The target is dodecin from Bacillota, a member of a family of small proteins known for binding flavins. The site on it is formed by one helix and the neighboring beta strands, and it combines a hydrophobic patch with polar side chains and exposed backbone.

The target sequence is: MVVKVIELVGTSSHNWTDAVDNAVMEASRSIDDILGVEVTNFTANIDNGHIAEYKADVKVAFKVNH

The starting binder, a helical miniprotein of 94 residues, is: SRNEEIFREQLERAKEVLAELEERGIDPLEDPEGLKSLSPETLAEMMDAIAGFQVAAQAAGAIEEDEEIRELAAELRRIFNVLLMARIKLKREQ

The predicted pose of the binder on its target:
């Protein structure tokens, strides 16, 4: 069995969980059989002392068919 | 400093997540099946608290300077990813 891993950055103006959801949702558009998801880092873009954008680094693992 | 104040607030929030899991009798690392008793909304709230702690700890330099905080952050990162998978599974069942 071979597993492929891709890396995505999810973003959101709402919170870190939504940023992760956006990354997983985007991966799901191209991948039918996601085996696992791992968040490796959280960051944020700051504007005038406030969080303007929540960011999450996400690794998505899936099985290579065939 | 302001970063230290934010860090202490976020540390308390992260500890509250651990306390809530313990009160519910859930050990997410040893028995992740227990998480299916929680709603996706509750899981998301726990995940956000952990993420906020991770960012605040990095901003305050606590990861580099404090071994106890570094170890806690590593444990909470593992818990976060277990909560994430539980939430994904629950949402797919809706």

All the complexes described here are modeled, and every outcome is a prediction drawn from them, not a measurement.

The binder meets the target with its third and fourth helices. In the middle, binder Ala51, Val55, Phe80 and Leu84 cover target Trp16, Val20, Val37, Val39 and Phe42, with hydrogen bonds and salt bridges around them. Each variant makes one edit to the working design, meaning the best binder so far, and is judged against it.

Changing asparagine 81 to phenylalanine is expected to reduce affinity. On the binder's fourth helix, Asn81 rests against target Glu38 and hydrogen bonds to the backbone of target Val39. With phenylalanine, the model cannot place the binder reliably, so there are no new contacts to read. The ring cannot form the amide's hydrogen bond and may also be too large for the space. The starting binder remains the working design.

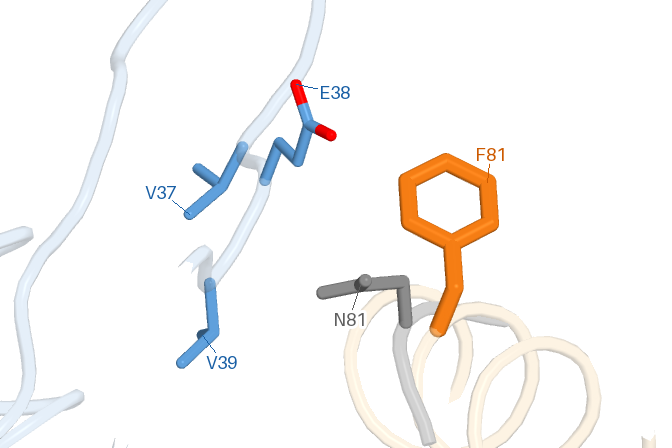
Asparagine 81 to phenylalanine, with the old side chain in gray, the new one in orange, and target Val37, Glu38 and Val39 in blue. Throughout, dashed lines are the polar contacts of just the one model drawn; the text goes by what most predictions agree on, which may be fewer bonds.

One turn earlier on that helix, arginine 77 to glutamine leaves predicted affinity about the same. Arg77 hydrogen bonds to the backbone of target Thr40, whereas the shorter Gln77 reaches the backbone of Val39. Exchanging one backbone partner for its neighbor appears to be an even trade, and the arginine stays.

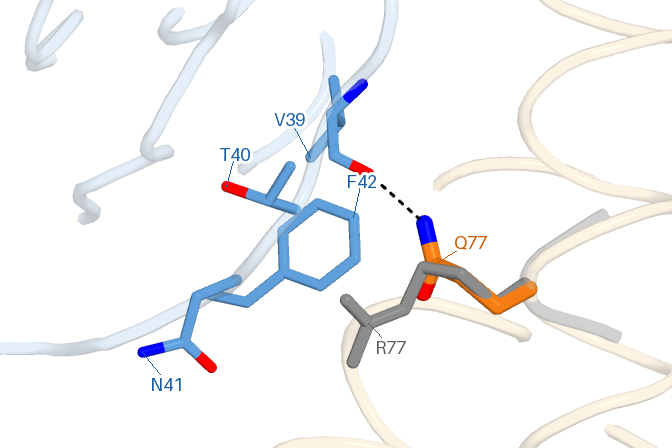
Arginine 77 to glutamine, beside target Val39, Thr40, Asn41 and Phe42.

The variant with glutamine 58 to lysine, on the third helix, is more likely to bind, by the model. Old and new side chains alike hydrogen bond to target Asn41, so the contacts do not explain the gain. Lysine's positive charge or longer reach may suit that partner better. Lys58 enters the working design.

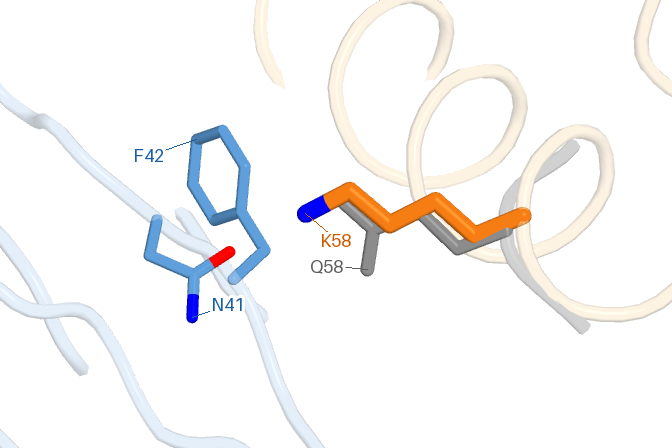
Glutamine 58 to lysine, with target Asn41 and Phe42.

Editing arginine 87 to glutamine gives a variant that is inferior by the score. Arg87, toward the end of the fourth helix, forms a salt bridge with Asp21 on the target's helix. Glutamine is shorter and neutral, and it finds no lasting partner. Binder Ala44 also loses its backbone hydrogen bond and packing with target Thr17, which suggests that the salt bridge steadies this whole end of the interface. The edit is dropped.

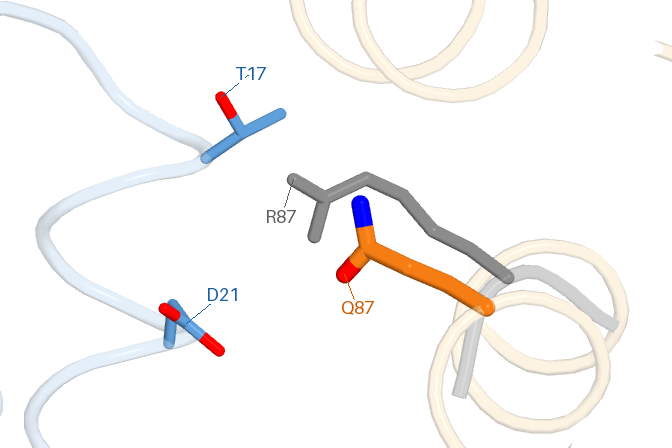
Arginine 87 to glutamine, with target Thr17 and Asp21.

Glutamate 65 to serine makes the design neither more nor less likely to bind, by the model. The position lies in a binder loop, where neither residue keeps in touch with the target. Removing a negative charge here seems to matter little, and Glu65 is retained.

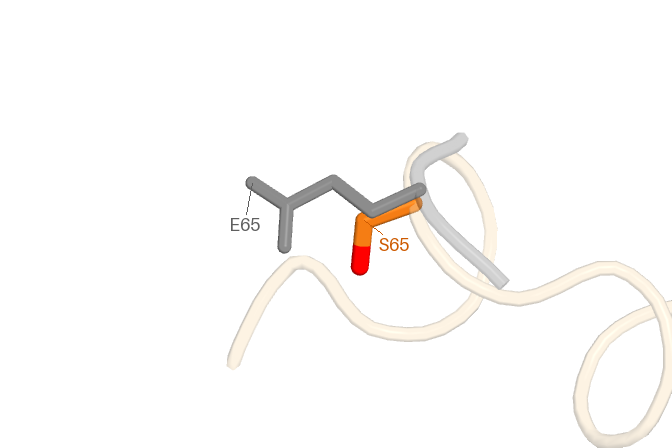
Glutamate 65 to serine, with no target residue near enough to draw.

Reduced affinity is expected from arginine 87 to asparagine. The salt bridge to target Asp21 gives way to a glancing contact, and binder Ala44 no longer rests on target Thr17. Glutamine and asparagine both fall short here, so polarity alone seems insufficient: the target's carboxylate probably calls for arginine's charge, its length, or both. Arg87 stays.

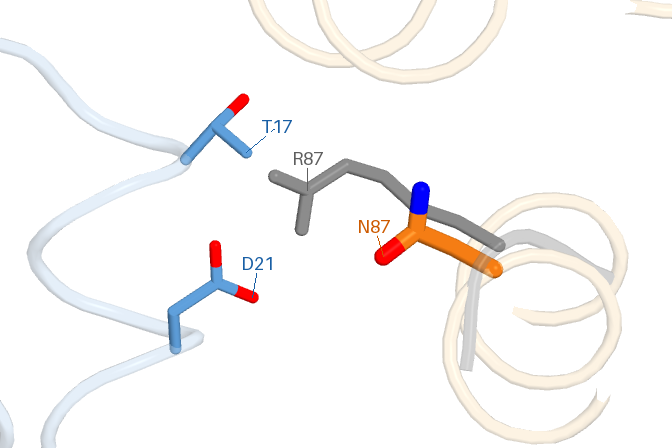
Arginine 87 to asparagine, near target Thr17 and Asp21.

With methionine 47 to phenylalanine, the design is far less likely to bind, by the model. Met47, on the binder's third helix, only grazes target Thr17, yet the variant has no dependable binding arrangement. Losing so faint a contact hardly explains this. More plausibly, a rigid ring cannot fit where flexible methionine does, and it disturbs the interface or the binder's own packing. The methionine is kept.

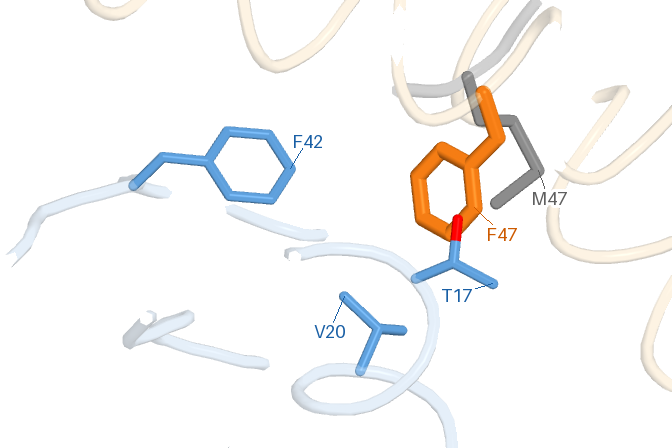
Methionine 47 to phenylalanine, with target Thr17, Val20 and Phe42.

On the binder's first helix, glutamate 5 to arginine comes out about level by the score. Neither side chain engages the target consistently. Even a full reversal of charge can pass unnoticed when it has no partner across the interface, and the working design is unchanged.

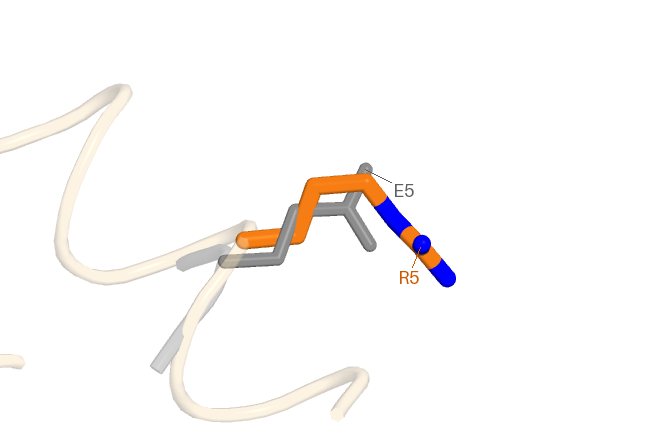
Glutamate 5 to arginine, with no target residue close enough to show.

Methionine 85 to leucine is expected to have little effect on affinity. Met85 lies against target Val37 from the fourth helix, while the shorter, branched leucine makes no persistent contact. That the loss goes unpenalized suggests this packing contributes little. The edit is not taken up.

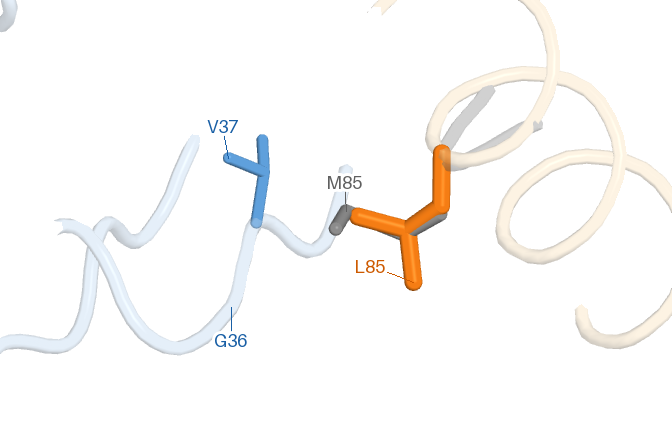
Methionine 85 to leucine, beside target Gly36 and Val37.

By the score, aspartate 48 to alanine is inferior to the working design. From the third helix, Asp48 sits against target Asn15 and hydrogen bonds to the backbone and side chain of target Thr17. This is the start of the target's helix, where free backbone NH groups and a partial positive charge suit a carboxylate. Alanine has only a backbone hydrogen bond with Thr17, and binder Ala44 loses its packing on that residue. The missing carboxylate is the likely cause, and Asp48 stays.

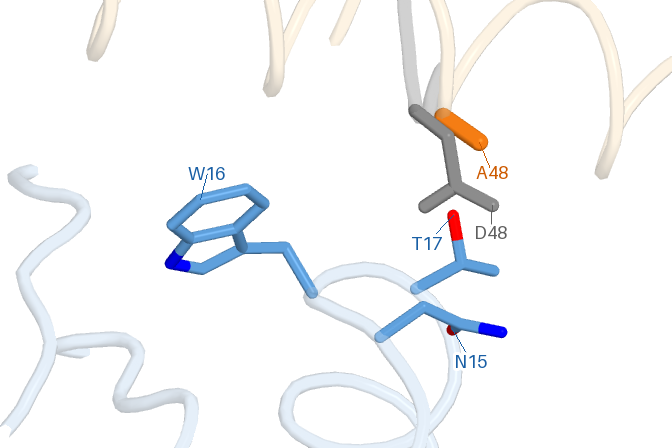
Aspartate 48 to alanine, with target Asn15, Trp16 and Thr17.

Farther along the third helix, alanine 59 to arginine is expected to enhance affinity. Ala59 has no regular contact with the target, whereas Arg59 just reaches target Ile46. The hydrocarbon stem of arginine can lie against a nonpolar residue while its charged tip stays in water. That may extend the interface, although so light a touch is only a partial explanation. Arg59 is carried forward with Lys58.

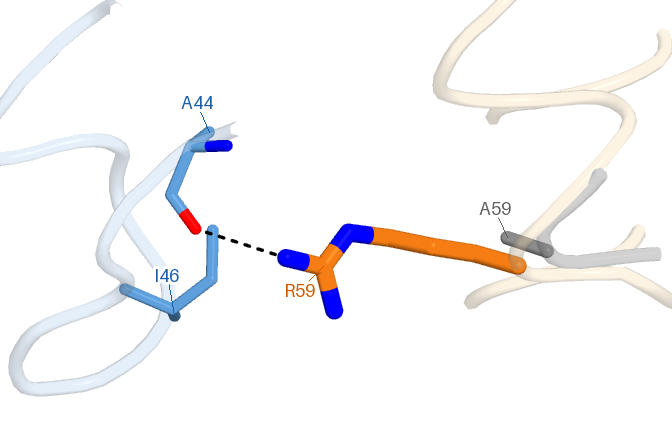
Alanine 59 to arginine, with target Ala44 and Ile46.

Changing isoleucine 88 to leucine, on the fourth helix, yields a variant that is superior by the score. Both isomers pack against target Val37, but leucine branches farther from the backbone and is generally more comfortable in a helix. A hydrogen bond also appears elsewhere, from binder Arg2 to the backbone of target Gly49. A better local fit or a steadier helix could be responsible, but the contacts do not settle the cause. Leu88 joins the working design.

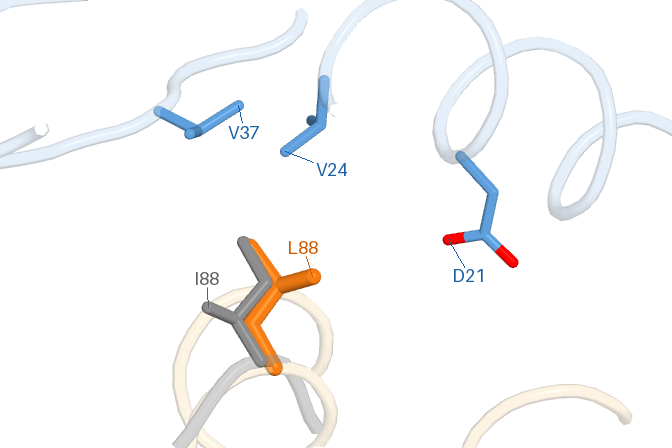
Isoleucine 88 to leucine, with target Asp21, Val24 and Val37.

Predicted affinity holds roughly steady with leucine 90 to lysine. Although this position is on the fourth helix, neither residue has a stable contact with the target, which probably explains why a charge can replace a hydrophobic group. The working design keeps Leu90.

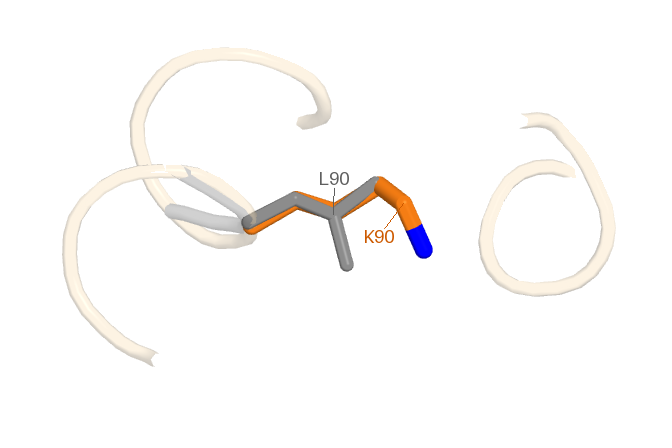
Leucine 90 to lysine, with no target residue within drawing range.

Arginine 77 to serine leaves the design about as likely to bind, by the model. The small serine gives up the hydrogen bond to the backbone of target Thr40 and puts nothing in its place. The bond from binder Arg2 to target Gly49 disappears too. Neither seems essential, which casts doubt on the Arg2 bond as the reason Leu88 helps. Serine is not adopted.

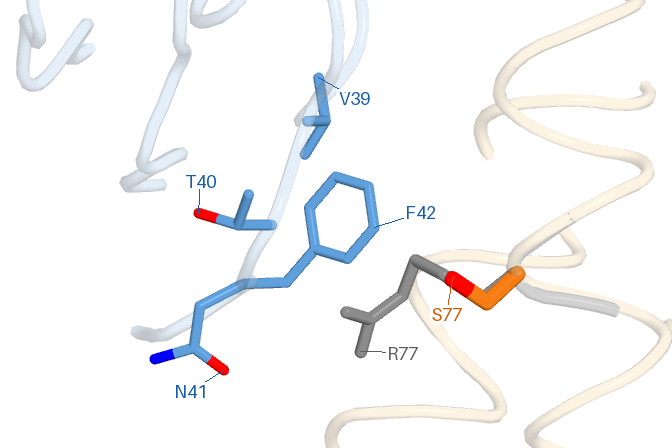
Arginine 77 to serine, beside target Val39, Thr40, Asn41 and Phe42.

The variant carrying methionine 85 to valine is roughly equivalent by the score. In the current working design, Met85 covers target Gly36 and Val37, while valine merely brushes Val37. Binder Arg2 again loses its bond to target Gly49. As with leucine, a shorter side chain is tolerated, so this position seems peripheral. Met85 remains.

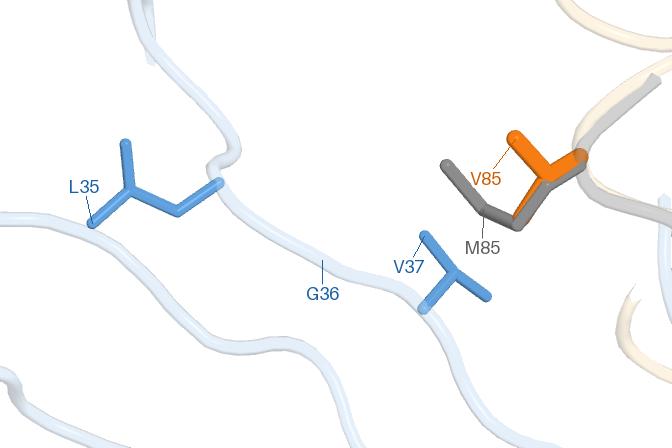
Methionine 85 to valine, with target Leu35, Gly36 and Val37.

Aspartate 48 to arginine is expected to reduce affinity sharply. Arginine still lies against target Asn15, but the hydrogen bonding to target Thr17 is gone. Binder Ala44 also loses its hold on Thr17, and binder Arg2 its bond to target Gly49. New packing between binder Phe80 and target Val20 does not compensate. Alanine only removes the carboxylate, whereas arginine also brings bulk and positive charge to the start of the target's helix, which may explain the heavier penalty. The edit is discarded.

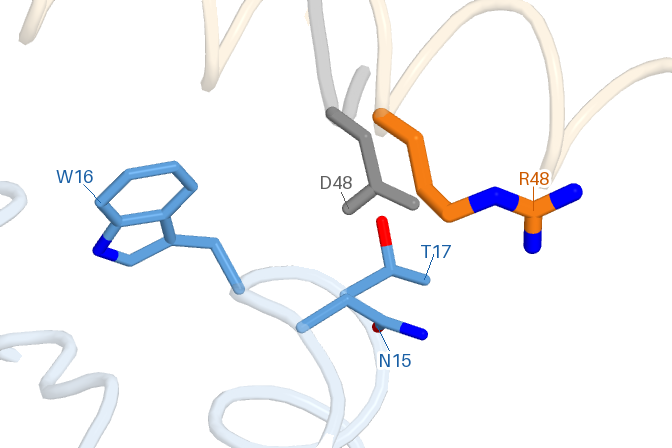
Aspartate 48 to arginine, with target Asn15, Trp16 and Thr17.

Editing arginine 77 to leucine makes the design more likely to bind, by the model. The hydrogen bond to the backbone of target Thr40 is replaced by light contact with target Val39, Thr40 and Phe42. Meanwhile, binder Arg2 and Met85 let go of target Gly49 and Gly36, respectively. Since polar glutamine and serine make no clear difference here, the gain may come from placing a nonpolar, helix-favoring side chain beside the hydrophobic patch, though the contacts are too faint to be sure. Leu77 becomes part of the working design.

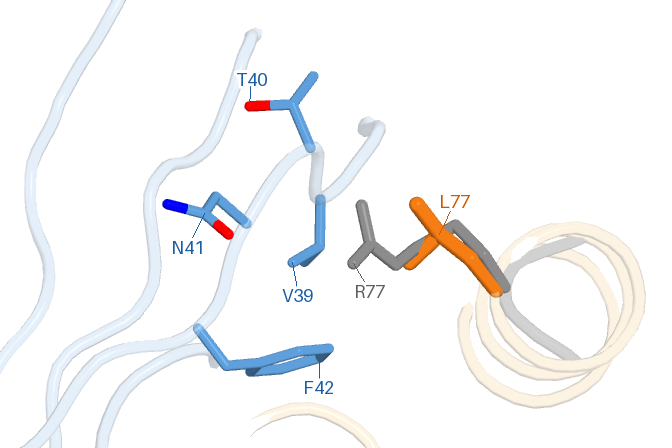
Arginine 77 to leucine, beside target Val39, Thr40, Asn41 and Phe42.

Asparagine 81 to leucine is far inferior by the score. Where Asn81 leans on target Glu38 and bonds to the backbone of Val39, the leucine variant yields no trustworthy placement on the target. Leucine is much nearer to asparagine in size than phenylalanine is, so bulk alone is an unlikely explanation. Both replacements lack the amide, and both may leave a polar backbone group on the target without a partner. Asn81 is kept.

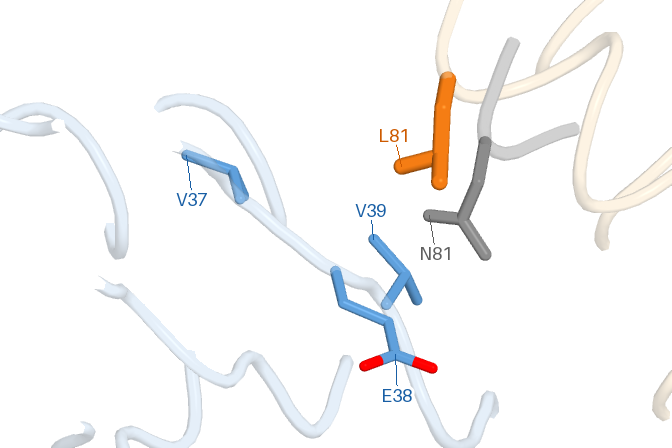
Asparagine 81 to leucine, with target Val37, Glu38 and Val39.

With phenylalanine 80 to tryptophan, the design is less likely to bind, by the model. Phe80, on the fourth helix, nestles against target Val39 and Phe42. Tryptophan keeps these partners and adds target Val20, while binder Leu77 and Asn81 gain packing on target Thr40 and Val39, respectively. However, binder Ala44 loses its backbone hydrogen bond to target Thr17, and binder Met85 and Leu88 come away from target Val37. The larger ring seems to tighten its own surroundings at the expense of the overall fit, so Phe80 stays.

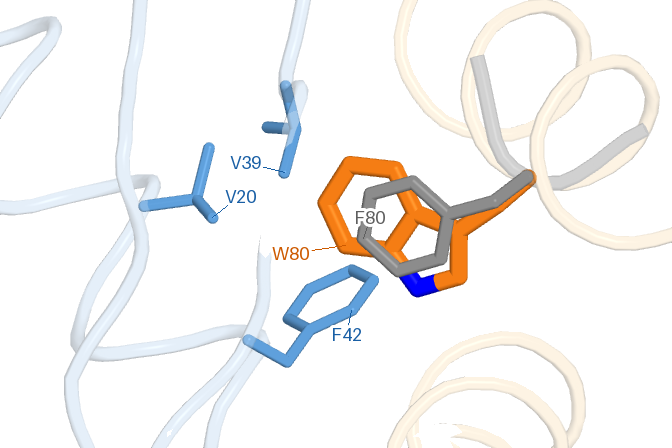
Phenylalanine 80 to tryptophan, with target Val20, Val39 and Phe42.

The best design overall combines glutamine 58 to lysine, alanine 59 to arginine, arginine 77 to leucine and isoleucine 88 to leucine. By the model, it is far more likely to bind than the starting binder, and its interface is predicted with confidence.

Its sequence is: SRNEEIFREQLERAKEVLAELEERGIDPLEDPEGLKSLSPETLAEMMDAIAGFQVAAKRAGAIEEDEEIRELAAELLRIFNVLLMARLKLKREQ

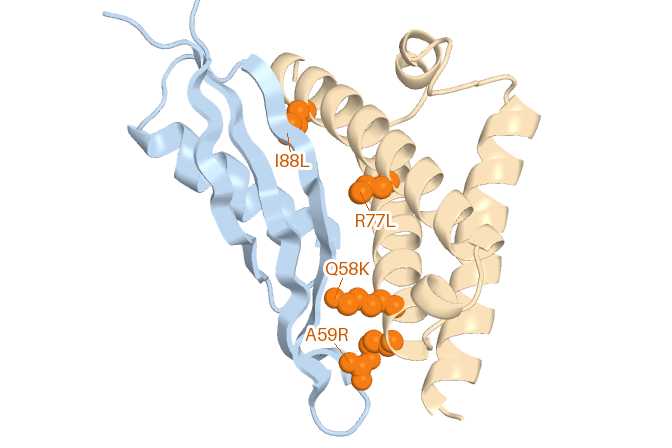
The whole final complex, with the target in pale blue, the binder in pale orange, and side chains that differ from the start as orange spheres.

The predictions favor a binder that covers the target's hydrophobic patch without overfilling it. Binder Ala51 and Val55 lie on target Trp16 and Phe42, binder Phe80 on target Val39 and Phe42, and binder Leu84 on target Val20 and Val37. Around this center, they favor specific polar partners: aspartate at binder position 48 for target Thr17, asparagine at 81 for the backbone of target Val39, and arginine at 87, alongside Lys91, for target Asp21.

The predicted gains come from the rim. Leucine is favored at binder positions 77 and 88, lysine at 58, and arginine at 59, which packs against target Ile46 in the final complex. Neither Lys58 nor Leu77 holds a firm contact there, so the reasons for their benefit remain uncertain. Binder positions 5, 65, 85 and 90 are indifferent to the edits tried. The model disfavors nonpolar replacements for Asn81, removal or reversal of the charge on Asp48, shorter neutral residues in place of Arg87, and added aromatic bulk at positions 47 and 80.